Designing a minibinder against a DUF2158 domain-containing protein

The target is a DUF2158 domain-containing protein, or possibly one domain of it. Its binding site combines a surface of beta strands with a hydrophobic loop.

Target sequence: MTYATTTTAYQPGDVLTLKSGGQPMTATWVGPVLFASGTWLICQWFGDDGELHQEMFPGETLERVHDALVA

Starting binder, 79 residues: SKYEEVARLYRRALMAANSGDAEKVLEKVRALEEVADEEVREDVILVLEDIKGQLEEAGNPDFEEVIKEIERILAKLKQ

Predicted complex (target, then binder):
Amino acid sequence: MTYATTTTAYQPGDVLTLKSGGQPMTATWVGPVLFASGTWLICQWFGDDGELHQEMFPGETLERVHDALVA
Amino acid sequence: SKYEEVARLYRRALMAANSGDAEKVLEKVRALEEVADEEVREDVILVLEDIKGQLEEAGNPDFEEVIKEIERILAKLKQ
């Protein structure tokens, strides 16, 4: 399976992980934020306890789950 | 720092707005008013205007009272 590494815009609904690893997350908001450069995302996921968590990430720290499978 | 606190409150307000949680947005908006001093007043104004814009774009009626409160705070800060 071959993928082009891209910096294409993320969209709400994308399933992502941190480039450093971790559980998959779903993007629920994408946009610019004040006092920061680049694209930012709000992502949601369920923790080990089954609780819904939410956090905001710079887009450059994320990759799509499918892209994470590319070697 | 005061700038880091403003940034944290701003991001939490955006996340609450994304979840449709008007009570939490209002909580963060009022916290922004409380931390606003001469050092960060202009930053708080910018943040509140951005939050208001996000709430207006959402079209969620639960945000109507929050938008009014933001407008009240902005008027006060801009005096």

The target's strands supply Thr28, Trp29, Trp40, Ile42, Gln44, Gln54, Glu55 and Met56, and its loop supplies Val33, Leu34 and Phe35. Helix 1 of the binder meets both regions, while helix 3 lies mainly against the loop. All structures and binding effects here are computed estimates that only experiments could confirm. Each trial mutates the best design so far, called the baseline, and is compared with it.

Trial 1. We put phenylalanine in place of the binder's Asn18 and leucine in place of its Gln54. Asn18, on helix 1, hydrogen-bonds to target Thr28 and Gln54 and rests against Thr28 and Ile42, while binder Gln54, on helix 3, only grazes target Trp29. When you make both mutations, predicted affinity falls sharply. No reliable bound structure emerges, so contacts cannot explain the loss or assign it to either mutation. The starting design remains the baseline.

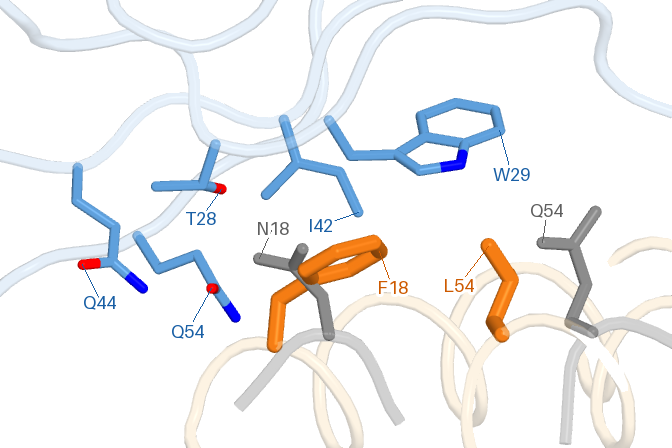
Phenylalanine in place of Asn18 and leucine in place of binder Gln54, with old side chains gray, new ones orange, and target Thr28, Trp29, Ile42 and Gln54 blue. Only one of the repeated predictions is pictured each time, with dashes for its possible hydrogen bonds; the text goes by what most predictions agree on, which may be fewer bonds.

Trial 2. Helix 1 receives threonine in place of Met15 and methionine in place of Asn18. Met15 lies against target Ile42, Gln54 and Glu55, and its backbone hydrogen-bonds to Gln54, a partner it shares with Asn18. As I read the prediction, the pair is a loss for binding. Thr15 touches only target Gln54, Met18 meets target Trp29 and Ile42, and binder Arg11 reaches target Trp40. Binder positions 15, 18 and 19 all lose their hydrogen bonds to Gln54, which may account for the decline. Neither mutation is kept.

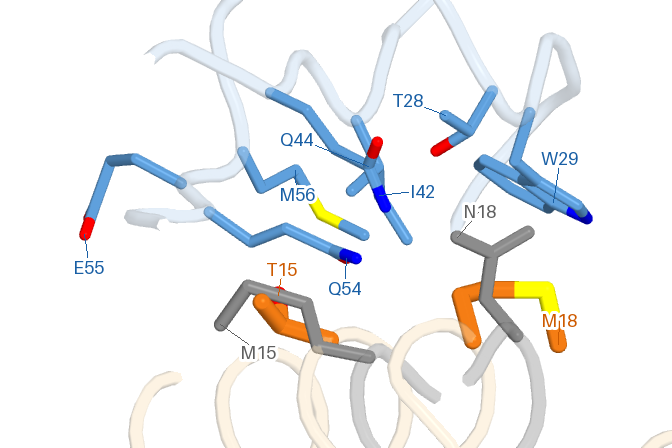
Threonine in place of Met15 and methionine in place of Asn18, near target Trp29, Ile42, Gln54 and Glu55.

Trial 3. Alanine goes in place of Val47, a helix 3 residue that touches target Phe35. Relative to the baseline, this makes a better predicted binder. Ala47 still touches Phe35, and binder Val6, Ala7 and Tyr10 now join it, although Asn18 loses its packing against target Thr28. The smaller side chain probably leaves room for the aromatic ring to settle between helices 1 and 3. This design becomes the baseline.

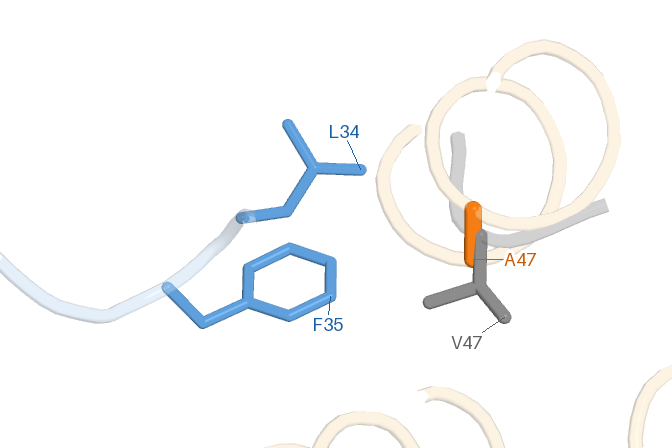
Alanine in place of Val47, beside target Leu34 and Phe35.

Trial 4. We put methionine in place of Tyr3 on helix 1 and histidine in place of Gln54 on helix 3. Tyr3 has no steady target contact, and in this baseline binder Gln54 hydrogen-bonds to target Trp29. If the binder undergoes both mutations, its complex is expected to form more readily. Met3 joins the group around target Phe35, and His54 leans against Trp29. Added packing on either aromatic side chain could explain the gain, but the two effects are not separated. Both mutations enter the baseline.

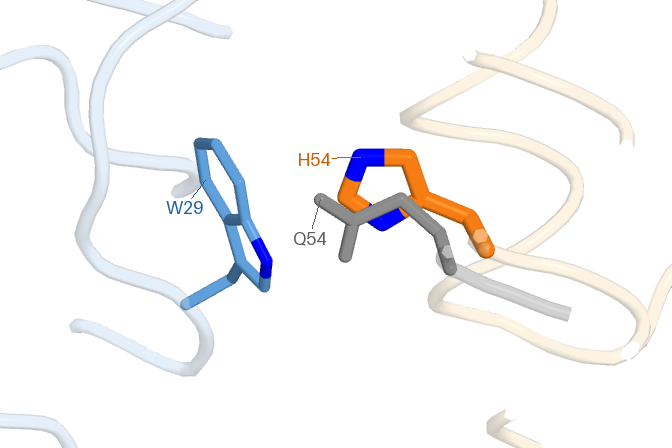
Histidine in place of binder Gln54, beside target Trp29.

Trial 5. Lysine goes in place of Met15, together with methionine in place of Asn18. Here Met15 covers target Ile42, Gln54, Glu55 and Met56, while Asn18 bonds to target Thr28 and Gln54 and touches Ile42. The predicted binding outlook is neutral. Lys15 forms a salt bridge with Glu55 as binder Arg12 loses its own. Binder Met18 and Leu14 contact target Trp29 as His54 leaves it, and Ser19 gains a hydrogen bond to Gln54 as positions 15 and 18 give up theirs. These exchanges seem to cancel, and the baseline stands.

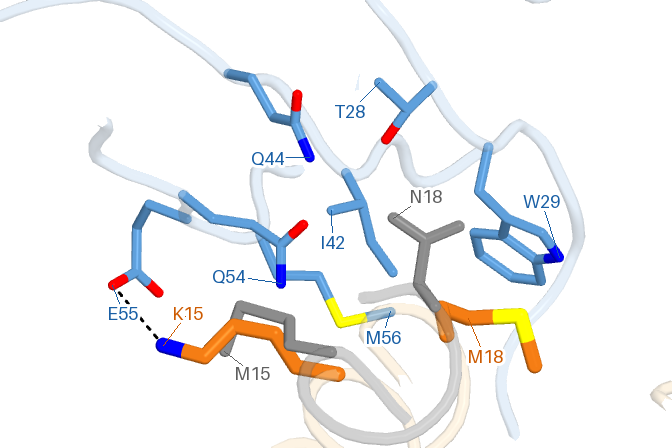
Lysine in place of Met15 and methionine in place of Asn18, near target Trp29, Ile42, Gln54 and Glu55.

Trial 6. Helix 3 receives arginine in place of Lys52, which makes no lasting contact with the target. The variant shows essentially unchanged binding in the model. Arg52 makes no such contact either, so trading one positive side chain for another here probably matters little. The baseline keeps Lys52.

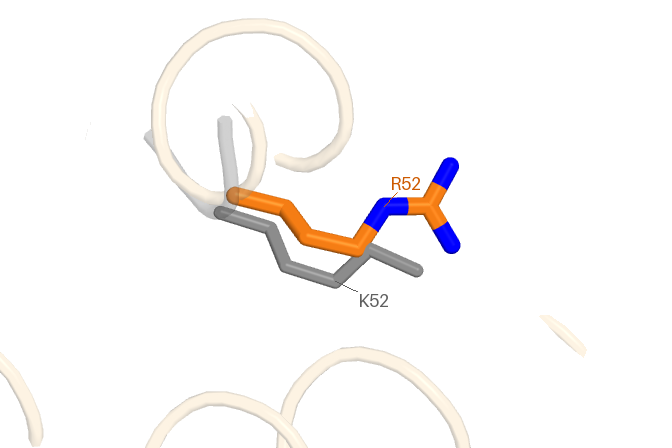
Arginine in place of Lys52, with no target residue near enough to be drawn.

Trial 7. We put phenylalanine in place of Arg11 on helix 1 and leucine in place of Ala47 on helix 3. Arg11 lies against target Met56, and Ala47 against target Phe35. When you put this pair into the binder, computed affinity drops steeply. The binder cannot be placed on the target with confidence, so there are no new contacts to interpret, and this trial alone cannot single out either mutation. Both are discarded.

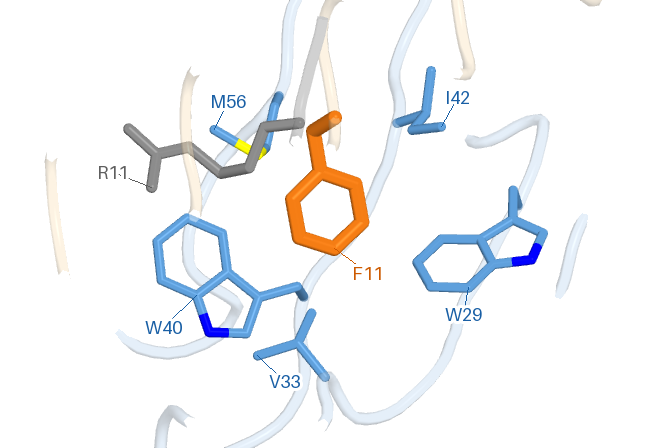
Phenylalanine in place of Arg11, with target Trp29, Val33, Trp40, Ile42 and Met56.

Trial 8. Now leucine in place of Ala47, the binder residue facing target Phe35, is tested alone. The way I see the model, it is a large loss for binding. Leu47 touches target Leu34 and Phe35, but the binder shifts, and its Val6, Ala7 and Tyr10 all lose Phe35. Leucine apparently occupies space the ring needs. That could suffice to explain trial 7, though the effect of Phe11 remains unknown. Ala47 stays.

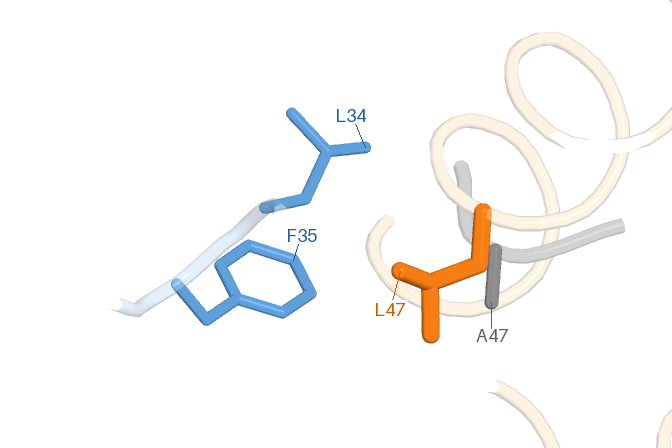
Leucine in place of Ala47, beside target Leu34 and Phe35.

Trial 9. Glutamine goes in place of binder Asn18, lengthening the amide side chain that bonds to target Thr28 and Gln54 and touches Ile42. Relative to the baseline, the result is predicted to be a roughly equivalent binder. Gln18 loses those hydrogen bonds and rests on target Trp29 and Ile42. The new packing may offset the missing polar contacts. Asn18 is retained.

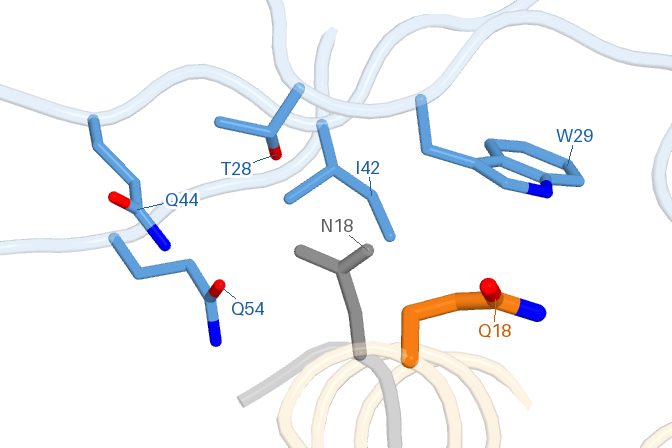
Glutamine in place of Asn18, among target Thr28, Trp29, Ile42 and Gln54.

Trial 10. Helix 1 receives arginine in place of Ser19, which in this baseline only brushes target Gln54. With this mutation, the complex is predicted to form more readily. Arg19 hydrogen-bonds to Gln54, probably because its long side chain carries a donor across a gap that serine spans only inconsistently. Arg19 joins the baseline.

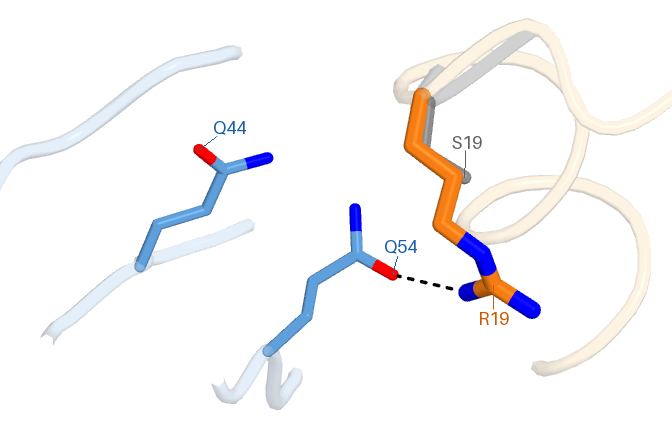
Arginine in place of Ser19, near target Gln44 and Gln54.

Trial 11. Glutamine in place of Asn18 is tried again, now next to binder Arg19. Here Asn18 bonds to target Thr28, including its backbone, and to Gln54, and it touches Ile42. The computed outlook for binding is neutral. Gln18 again trades those bonds for contact with target Trp29 while keeping Ile42, which suggests that asparagine's own hydrogen bonds are replaceable. The baseline is unchanged.

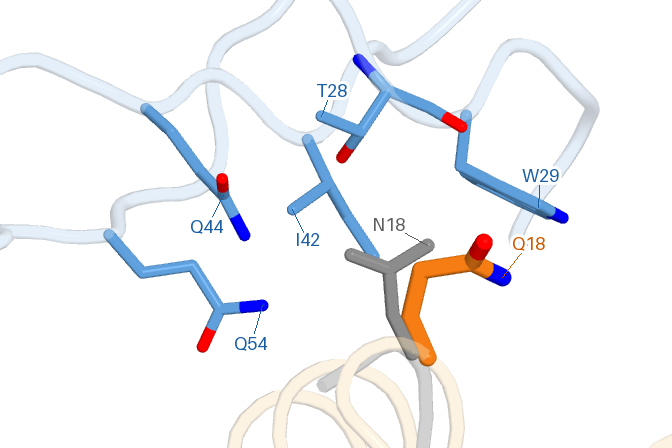
Glutamine in place of Asn18, with target Thr28, Trp29, Ile42, Gln44 and Gln54.

Trial 12. On helix 1, we put phenylalanine in place of Tyr10 and glutamine in place of Arg19. Tyr10 lies across target Val33, Leu34 and Phe35 and hydrogen-bonds to the Leu34 backbone, while Arg19 bonds to target Gln54. This variant shows greatly reduced predicted binding. Phe10, lacking the hydroxyl, keeps Val33 and Leu34 but loses the backbone bond and Phe35, and Gln19 touches Gln54 without bonding to it. Both regions of the interface appear loosened, but we cannot apportion the cost. Neither mutation is carried forward.

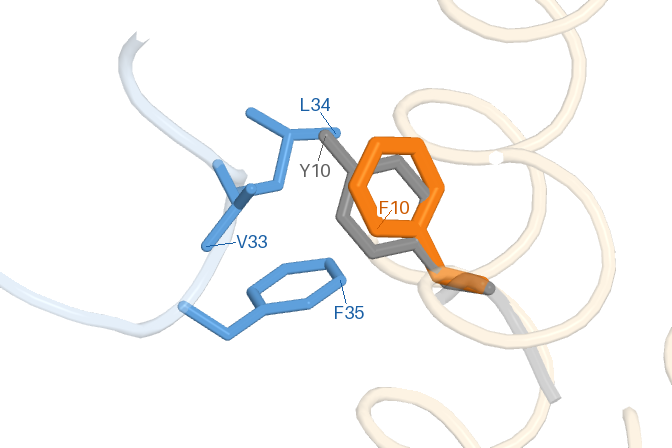
Phenylalanine in place of Tyr10, beside target Val33, Leu34 and Phe35.

Trial 13. Tryptophan goes in place of both Ala7 on helix 1 and Asp50 on helix 3, which touch target Phe35 and Leu34 respectively. When you introduce the two rings, modelled affinity falls a long way. Trp7 reaches target Val33, Phe35 and Trp40, Trp50 reaches target Pro32, Val33 and Leu34, and binder Arg11 gains a salt bridge with target Glu55. However, binder Tyr10 loses Phe35, and Asn18 and Arg19 lose their bonds to target Gln54. The bulk of one or both rings probably disturbs the existing fit, despite the added contacts. The baseline stands.

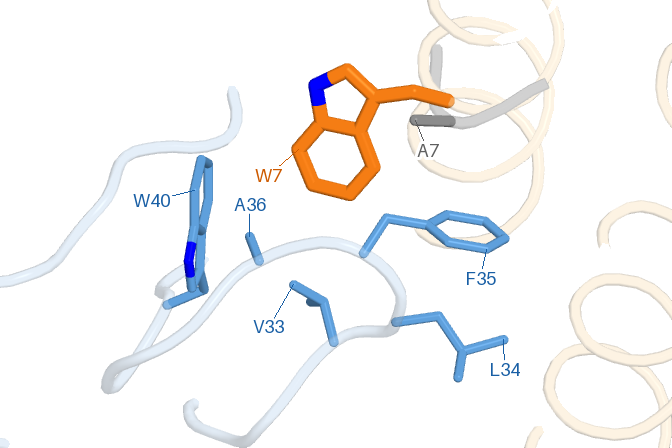
Tryptophan in place of Ala7, near target Val33, Leu34, Phe35 and Trp40.

Trial 14. Leucine goes in place of binder Asn18, giving a nonpolar side chain of similar size to a position that engages target Thr28, Ile42 and Gln54. I read the prediction as a loss for binding. Leu18 contacts target Trp29 and Ile42 much as glutamine does, so the explanation probably lies with its neighbours. Binder Arg19 and the Met15 backbone lose their bonds to Gln54, and His54 leaves Trp29, although Arg11 gains target Trp40. The mutation is dropped.

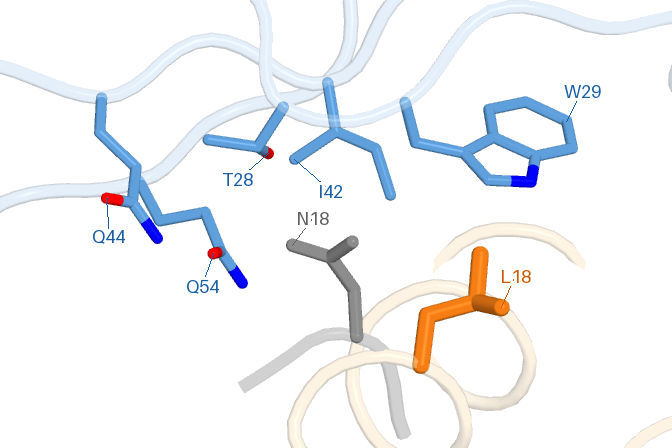
Leucine in place of Asn18, among target Thr28, Trp29, Ile42 and Gln54.

Trial 15. Valine in place of binder Asn18 sets a short, branched side chain where the amide bonds to target Thr28 and Gln54. Relative to the baseline, this makes a poorer binder in the model. Val18 also rests on target Trp29 and Ile42, and again binder Met15 and Arg19 lose their bonds to Gln54. The neutral variants at position 18, including the methionine of trial 5, all leave Gln54 a hydrogen-bond partner on the binder, so leaving it without one is the likely cost. Asn18 stays.

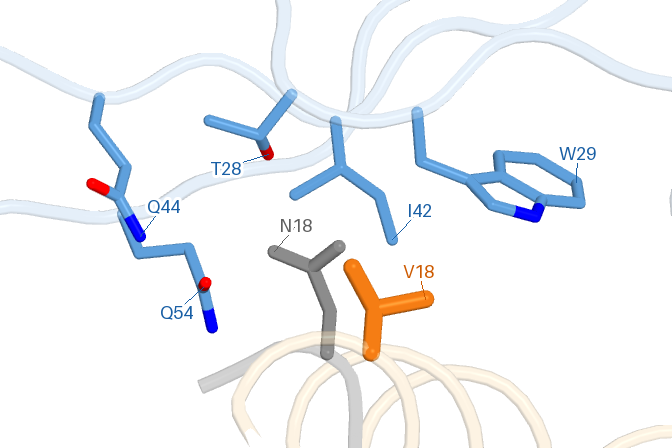
Valine in place of Asn18, among target Thr28, Trp29, Ile42 and Gln54.

Trial 16. Helix 3 receives isoleucine in place of Ala47, against target Phe35. If the binder undergoes this mutation, its complex is expected to form much less readily. Ile47 still touches Phe35, but binder Val6, Ala7 and Tyr10 no longer do. Valine, leucine and isoleucine all lack this arrangement, which suggests that their bulk keeps the ring from nestling against helix 1. The baseline keeps Ala47.

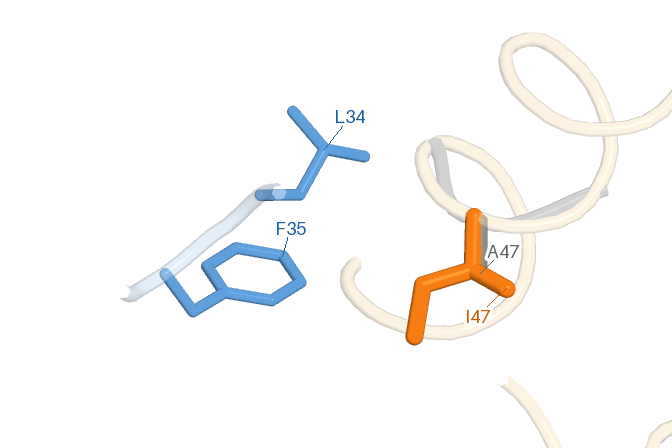
Isoleucine in place of Ala47, beside target Leu34 and Phe35.

The best design overall is that of trial 10, which has a confidently modelled interface and is predicted to bind far better than the start. It carries methionine in place of Tyr3, arginine in place of Ser19, alanine in place of Val47 and histidine in place of Gln54.

Final binder: SKMEEVARLYRRALMAANRGDAEKVLEKVRALEEVADEEVREDVILALEDIKGHLEEAGNPDFEEVIKEIERILAKLKQ

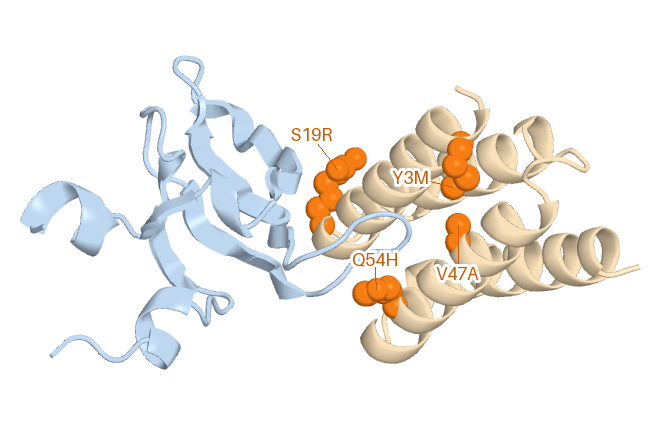
The whole final complex, with the target pale blue, the binder pale orange and the side chains that differ from the start as orange spheres.

What does this target want from a binder? At the loop, the predictions favor a pocket for target Phe35, lined by binder Met3, Val6, Ala7, Tyr10, Asp43 and Ala47, with Asp50 beside target Leu34. The clearest preference is for a small side chain at position 47, avoiding valine, leucine and isoleucine. Keeping tyrosine at 10 for its bond to the loop backbone and avoiding tryptophan at 7 and 50 also look favorable, though that evidence comes from paired mutations.

On the strands, the predictions favor hydrogen bonds to target Gln54, supplied by a long donor at binder position 19, the backbone of Met15 and the side chain of Asn18. Position 18 accepts either amide side chain, whereas leucine and valine are disfavored. Binder Met15 and Arg11 cover target Met56, Arg12 offers a positive charge to target Glu55, and His54 lays a ring against target Trp29, although their individual contributions are untested. Throughout, the predictions disfavor extra hydrophobic contact that comes at the expense of the Phe35 pocket or leaves target Gln54 without a hydrogen bond to the binder.